Interviewer: The target is the ferredoxin reductase component of 3-ketosteroid-9-alpha-monooxygenase, from a bioreactor metagenome.

Its sequence is: MQHKDAAEAATTPAAVEEAQVQMRLDGEEYAFTCGGHETLLEAALRNGINAPFSCQAGMCASCMCQVKEGAVHMRHNEVLDAKDLAKHWILSCQSVPTSNTLRIQFPE

The starting minibinder is: GLSEKEIIRIIERLIHEMAFVLMNAKSLEELERIFDYALREYEILKEEAKKFRSRKIRRKLFEMFEQLKVVKRKMIKWRAAQ

Predicted starting complex, target first:
């Protein structure tokens, strides 16, 4: 076990350094890695995947997707209500992985 | 009739406009106007889209409907806060 500074901030859930992401969008399957300090949208775009977005501010539904496996932390969310969250909906533009593997699916 | 690309473009514009109003509205009336307009357009676009077998159109319509729900929720909260 490696000891780091004890002053680590508790303002966000612990992000993983790198997550393996499987993504389904419009009938196509994609695989890419997402770093611990980038959003799922940023990682998808960096990998040349035409993932949907509009505002990138947590105010629109354009980047909605559903987590089928794994976990994320969402920075901002003005779109998804409690029922949506219970069904594991997330905003990919605001989501940072908190598990080593993720499987996400955009609406079909 | 509208092409698949035109339908998608219109939906994307309306989602952006709704998000803009959500961020910037200074009155309940602004929210009501965009909601009524976007809801009417949604019904028209949903009907126009029936002739296509497009995963992307279905996703865009889903996104548009979810965006309408966000605007409606904001209207309810605004009214309750007065």
């Amino acid at each position: 076990m490696q000891h780091k500074d004890a002053a680590e901030a508790a303002t966000t859930p612990a992000a993983v350094e790198e997550a393996q992401v499987q993504m389904r969008l419009d009938g196509e399957e994609y695989a890419f890695t997402c770093g611990g300090h980038e959003t799922l949208l940023e990682a998808a775009l960096r990998n040349g995947i035409n993932a949907p977005f509009s505002c990138q501010a947590g105010m629109c539904a354009s980047c909605m997707c559903q987590v089928k496996e794994g976990a994320v932390h969402m920075r901002h969310n003005e779109v998804l209500d409690a029922k949506d969250l219970a069904k594991h909906w997330i905003l990919s533009c605001q989501s940072v992985p908190t598990s080593n593997t993720l499987r996400i699916q955009f609406p079909e | 009739g509208l092409s698949e690309k035109e339908i998608i473009r219109i939906i994307e514009r309306l989602i952006h406009e709704m998000a803009f109003v959500l961020m910037n509205a200074k009155s309940l009336e602004e929210l009501e106007r965009i909601f009524d307009y976007a809801l009417r357009e949604y019904e028209i676009l949903k009907e126009e889209a029936k002739k296509f077998r497009s995963r992307k159109i279905r996703r865009k319509l889903f996104e548009m409907f979810e965006q309408l729900k966000v605007v409606k929720r904001k209207m309810i909260k605004w009214r309750a806060a007065q």

Designer: Every structure and outcome here is a computed prediction rather than a measurement.

Interviewer: What does E63Q do to the binder's affinity for the target?

Designer: It raises the predicted affinity, making this candidate the running best. The binder's Glu63 rests against the target's Ala61 and Ser62. Glutamine keeps those contacts and adds a hydrogen bond to the Ser62 backbone, plausibly because its amide can donate one where a charged glutamate cannot.

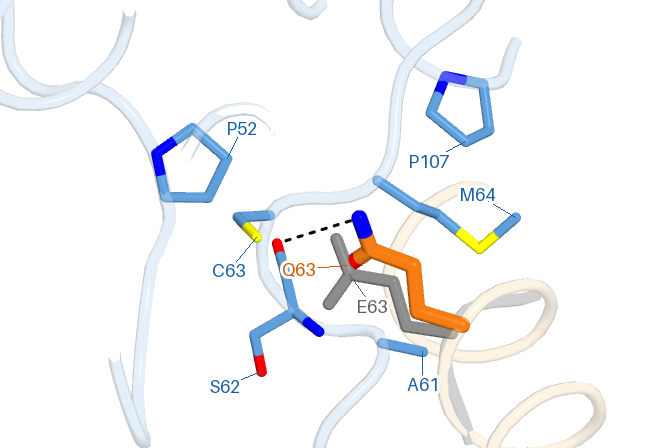
E63Q near the target's Ala61 and Ser62, with the old side chain gray, the new one orange and target residues blue. In every panel, a dashed line is a polar contact in that particular model; the text follows the consensus of the predictions, so the two can differ.

Interviewer: Does binding get worse or better with H16D, Q67E and I76K?

Designer: Worse, by the prediction. The binder's Asp16 still hydrogen-bonds to target Ser54, and position 76 has no lasting contact either way. Binder Glu67 trades a backbone bond with target Met59 for bonds with Ser62, while binder Gln63 loses its packing. That rearrangement may be the cost, though no change is isolated.

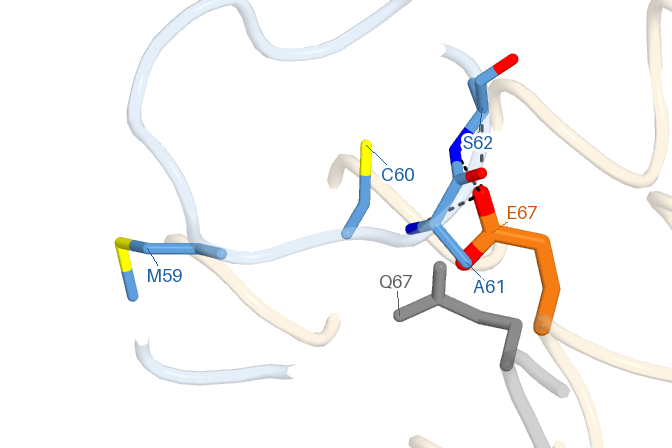
Q67E beside the target's Met59, Cys60, Ala61 and Ser62.

Interviewer: Would A19E, R59H and Q67F make a stronger or a weaker candidate?

Designer: Far weaker in predicted binding. In the running best, binder Ala19 and Gln67 meet the target around Met59 and Cys60, and binder Arg59 forms a salt bridge with target Asp26. The candidate cannot be placed reliably, so its new contacts are unknown.

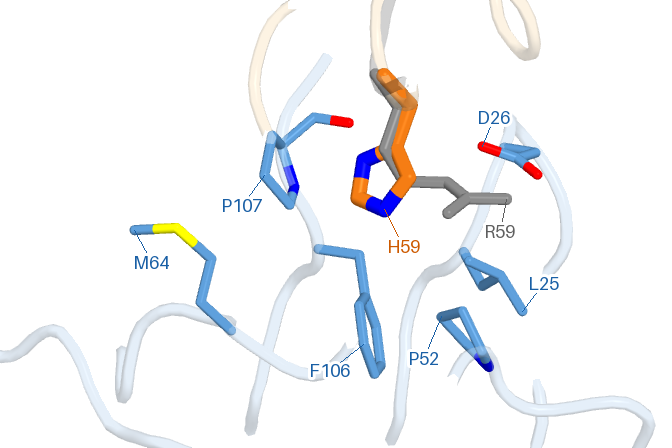
R59H, laid onto the earlier design's pose, near the target's Leu25, Asp26, Pro52 and Pro107.

Interviewer: What does Q63K do to affinity?

Designer: It lowers the computed affinity sharply. The binder's Gln63 fits against target Ala61 and Ser62, whereas with lysine no dependable binding arrangement emerges. Glutamine outperforms both glutamate and lysine, suggesting that this spot prefers a neutral amide to either charge.

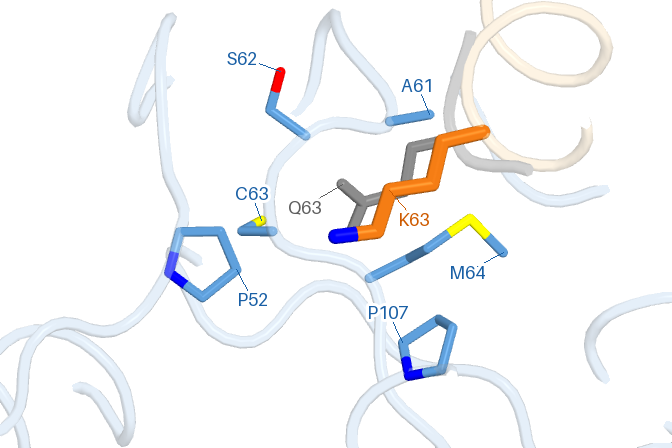
Q63K near the target's Ala61, Ser62 and Met64.

Interviewer: Is binding worse or better with I15L, R55K and K56E?

Designer: It is expected to be worse. Binder position 15 only grazes the target either way, and Lys55 keeps arginine's contacts with target Asp26 and Gly27. The binder's Glu56, however, puts a negative charge near that same aspartate, so repulsion is a reasonable suspect.

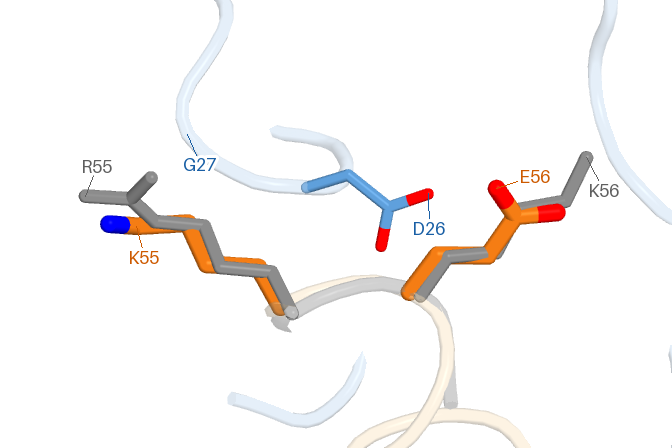
R55K and K56E beside the target's Asp26 and Gly27.

Interviewer: Would a candidate with K56S, F62R and V70L bind more strongly or more weakly?

Designer: Much more weakly, as modelled, with no trustworthy placement. Beforehand, binder Lys56 brushes target Asp26, binder Val70 meets target Val79, and binder Phe62 lies against target Met64, Trp89 and Pro107. A charged arginine probably suits that nonpolar patch poorly, but the other changes may contribute.

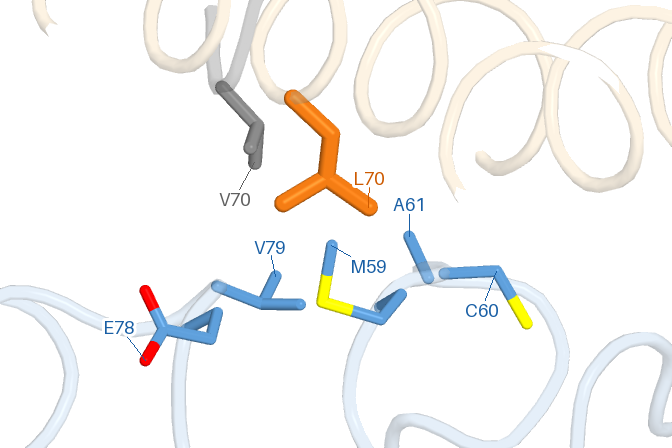
V70L near the target's Met59, Glu78 and Val79.

Interviewer: What do R55A, E66V and K69R do to affinity?

Designer: They raise it in the prediction, and all three join E63Q in the running best. The binder's Glu66 sits near the like-charged target Asp84; valine removes that charge and nestles against target Ala61 and Met64. Binder Arg69 forms a salt bridge with Asp84, where lysine has no lasting partner. Binder Ala55 keeps contact with target Asp26 but loses Gly27. Better charge matching probably helps, though the credit belongs to the set.

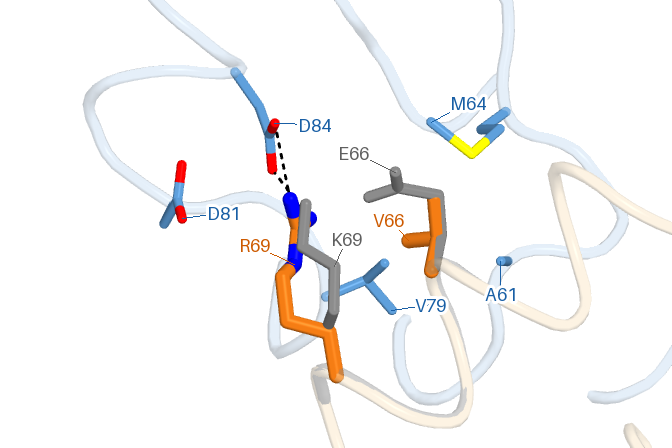
E66V and K69R near the target's Ala61, Met64 and Asp84.

Interviewer: Does binding get worse or better with R69Y?

Designer: Worse, the prediction says. The binder's Tyr69 hydrogen-bonds to target Asp81, but the salt bridge to target Asp84 disappears. A neutral hydroxyl seems a poor substitute for arginine's charge beside these acids.

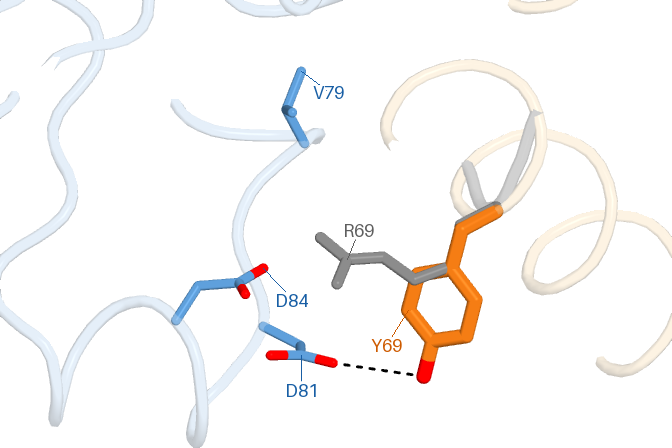
R69Y beside the target's Val79, Asp81 and Asp84.

Interviewer: Would K56R make a stronger or a weaker candidate?

Designer: Neither; predicted binding is about equal, so the running best keeps Lys56. Both side chains touch target Asp26, and arginine adds a salt bridge. The contacts don't explain why that brings no benefit.

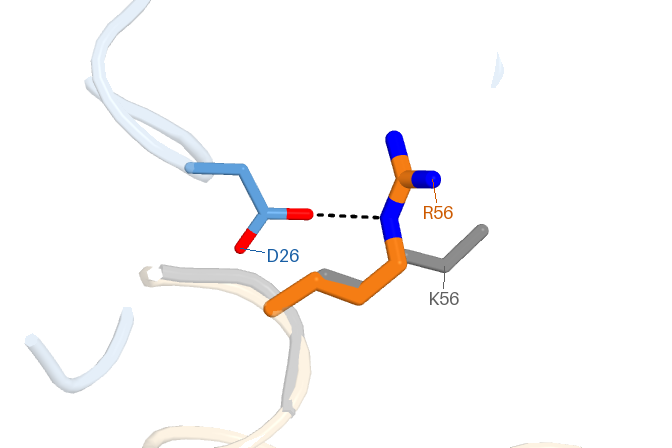
K56R beside the target's Asp26.

Interviewer: How do M23A, F62V and R73W affect affinity?

Designer: They greatly lower the predicted affinity. Binder Ala23 still touches target Met59, but binder Val62 keeps only target Pro107, losing Met64 and Trp89. Tryptophan also gives up the hydrogen bonds from binder Arg73 to the target backbone at Glu78 and Val79. Either loss could matter.

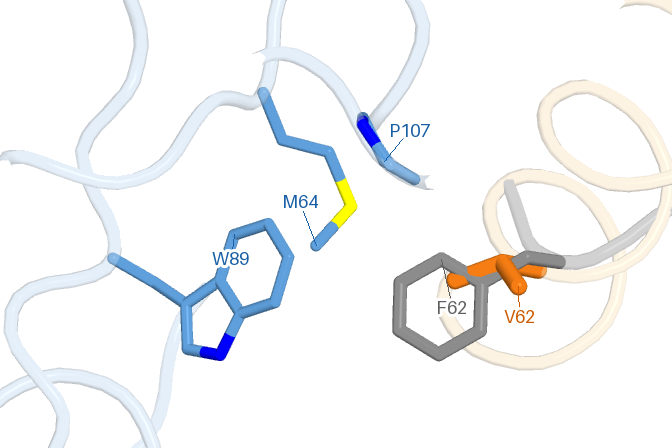
F62V near the target's Met64, Trp89 and Pro107.

Interviewer: Is binding worse or better with L22G, F62Y and R73Q?

Designer: Far worse, as computed. The binder's Tyr62 retains phenylalanine's partners, but its Gly22 and Gln73 make no lasting contact, and its His16 loses a hydrogen bond to target Ser54. Losing Arg73's backbone bonds may hurt, and glycine can loosen a helix, so tyrosine cannot be judged separately.

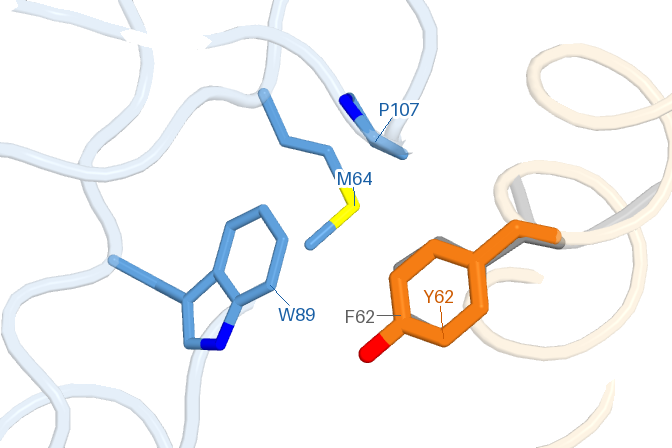
F62Y beside the target's Met64, Trp89 and Pro107.

Interviewer: Would A55V, F62L and R69I give a stronger or a weaker candidate?

Designer: A much weaker one, by prediction. Binder Val55 still meets target Asp26, but binder Leu62 reaches only target Pro107, and isoleucine drops the bridge to target Asp84. The binder shifts, gaining contacts on its first helix while its Gln63 loses packing. Hydrophobic side chains alone apparently cannot replace the ring and the charge together.

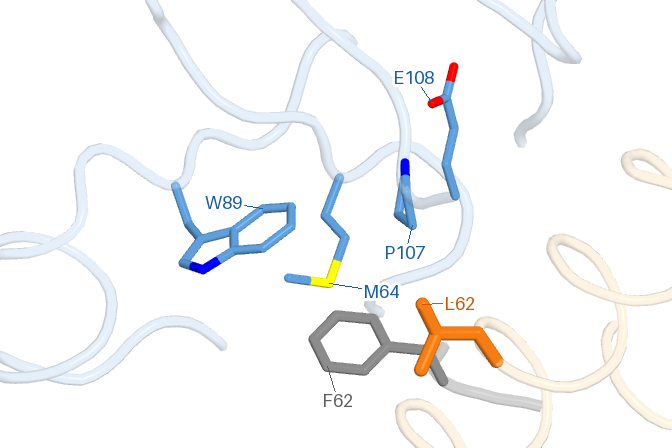
F62L near the target's Met64, Trp89, Pro107 and Glu108.

Interviewer: What do I15V, M23Q and R73K do to affinity?

Designer: They lower the modelled affinity. Binder position 15 stays peripheral, and Gln23 preserves contact with target Met59. Binder Lys73 merely skims target Val79 and Asp81, without arginine's backbone bonds, which hints that positive charge is not enough here.

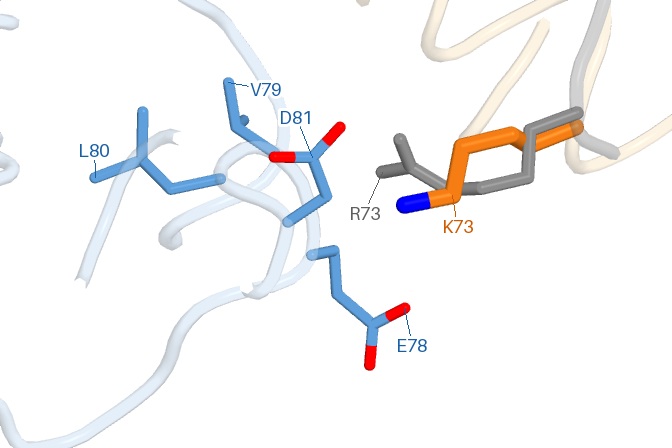
R73K near the target's Glu78, Val79 and Asp81.

Interviewer: Does binding get worse or better with F62V, R69H and R73G?

Designer: It is predicted to get far worse. Valine loses the ring's contacts with target Met64 and Trp89, histidine exchanges the bridge to target Asp84 for a faint touch on Asp81, and glycine has no side chain to reach the target backbone. These losses probably add up.

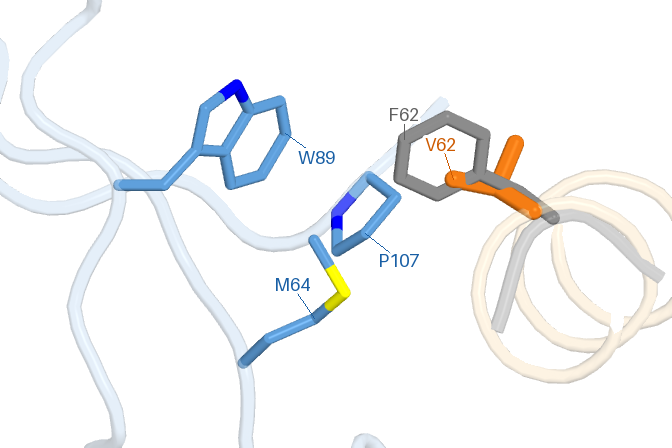
F62V with the target's Met64, Trp89 and Pro107.

Interviewer: Would I8A, D36N and V70A make a stronger or a weaker candidate?

Designer: Stronger in predicted binding, and all three enter the running best. Binder positions 8 and 36 have no persistent target contact, and Ala70 still touches target Val79. Binder Ala19 now packs against target Met59 and Cys60, and binder Leu22 against Met59, although binder Gln63 loses a backbone bond to target Ala61. The smaller residue at 70 may let the first helix settle closer, but the other changes could act indirectly.

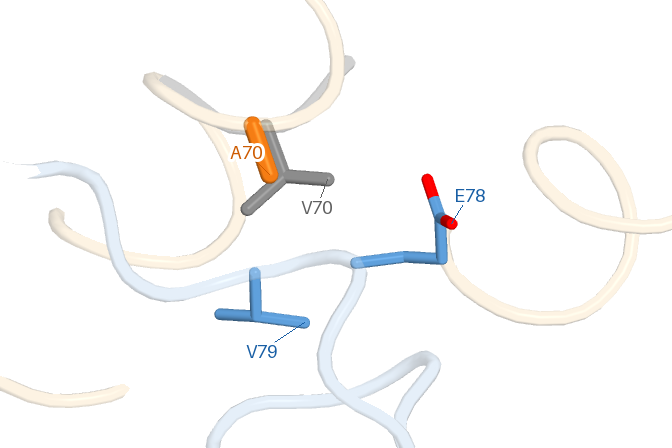
V70A beside the target's Glu78 and Val79.

Interviewer: What happens to affinity with M23K, K56Q and A70V?

Designer: Nothing meaningful; computed affinity holds steady, and the running best stays. Each position keeps its target partner. Binder Ala19 and Leu22 lose their packing, while binder Gln63 gains backbone bonds to target Ala61 and Met64, perhaps an even trade.

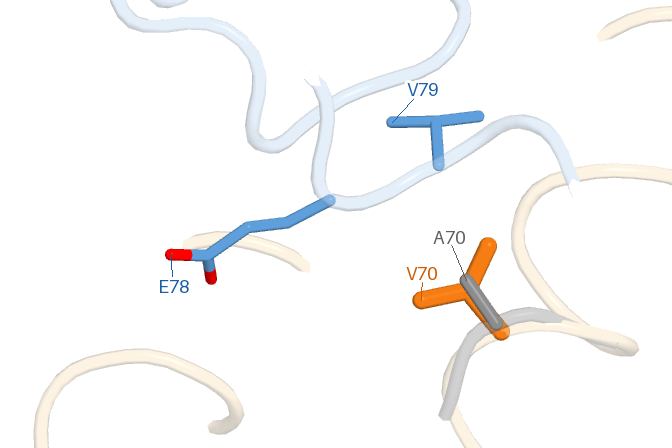
A70V beside the target's Glu78 and Val79.

Interviewer: Is binding worse or better with A19K, L22Y and Q67L?

Designer: Far worse in the prediction, which finds no convincing placement. Binder Ala19 and Leu22 lie against target Met59, where larger residues may crowd the fit. Leucine's side chain also cannot reproduce the hydrogen bonds from binder Gln67 to the target backbone at Met59 and Ala61.

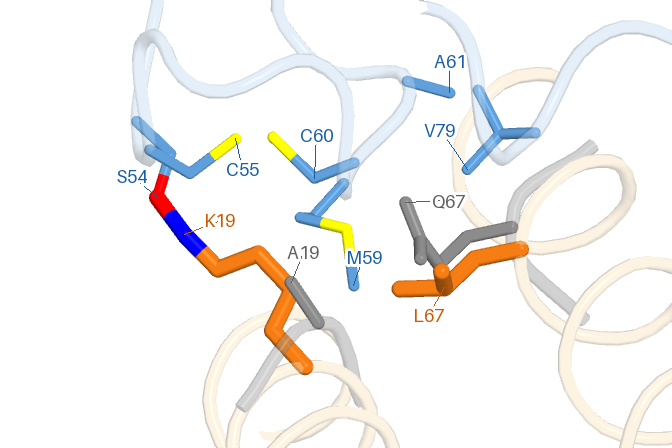
A19K and Q67L near the target's Met59, Cys60 and Ala61.

Interviewer: Would A55P, F62W and A70G give a stronger or a weaker candidate?

Designer: One expected to bind far more weakly. Binder Trp62 keeps target Met64 but loses Trp89 and Pro107, while binder Arg59 loses target Leu25, Pro52 and Phe106. The binder's Pro55 and Gly70 make only glancing contact. The larger ring may fit badly, though proline and glycine could also unsettle the helix.

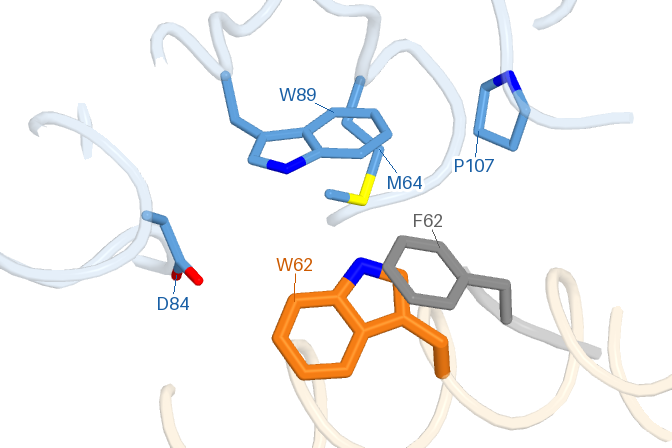
F62W near the target's Met64, Asp84, Trp89 and Pro107.

Interviewer: Which design is best overall?

Designer: The one carrying I8A, D36N, R55A, E63Q, E66V, K69R and V70A. Its predicted binding is far better than the starting design's, and its interface is modelled with confidence.

Its sequence is: GLSEKEIARIIERLIHEMAFVLMNAKSLEELERIFNYALREYEILKEEAKKFRSAKIRRKLFQMFVQLRAVKRKMIKWRAAQ

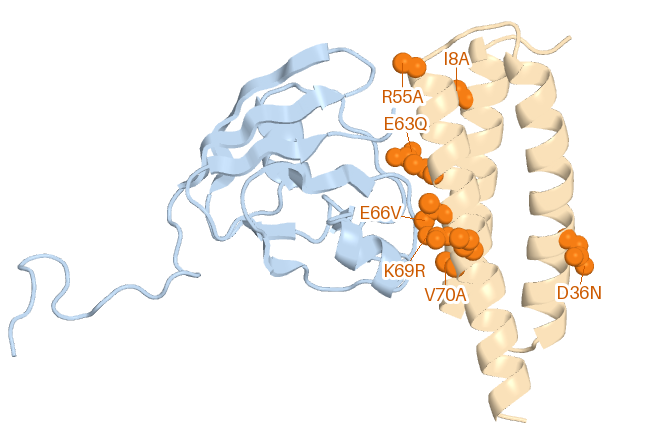
The whole final complex, with the target pale blue, the binder pale orange and side chains that differ from the start as orange spheres.

Interviewer: What does this target want from a binder?

Designer: The predictions favor an interface carried mainly by the binder's third helix. Its Phe62 covers target Met64, Trp89 and Pro107, with nonpolar Val66 alongside, while neutral Gln63 and Gln67 hydrogen-bond to the target backbone between Met59 and Ser62. Binder arginines serve the acidic flanks: Arg59 pairs with target Asp26, Arg69 with target Asp81 and Asp84, and Arg73 with target Asp81 and the Val79 backbone. Alanine or valine can serve at binder position 70. On the first helix, His16 bonds to target Ser54, while small Ala19 and nonpolar Leu22 and Met23 meet target Met59.

They disfavor glutamate or lysine at binder position 63 and tyrosine at 69. Less certainly, since these changes come in groups, they argue against acids facing target Asp26 or Asp84, bulky charged residues at binder position 19, glycine or proline in the contact helices, and replacing the binder's Phe62, Gln67 or Arg73.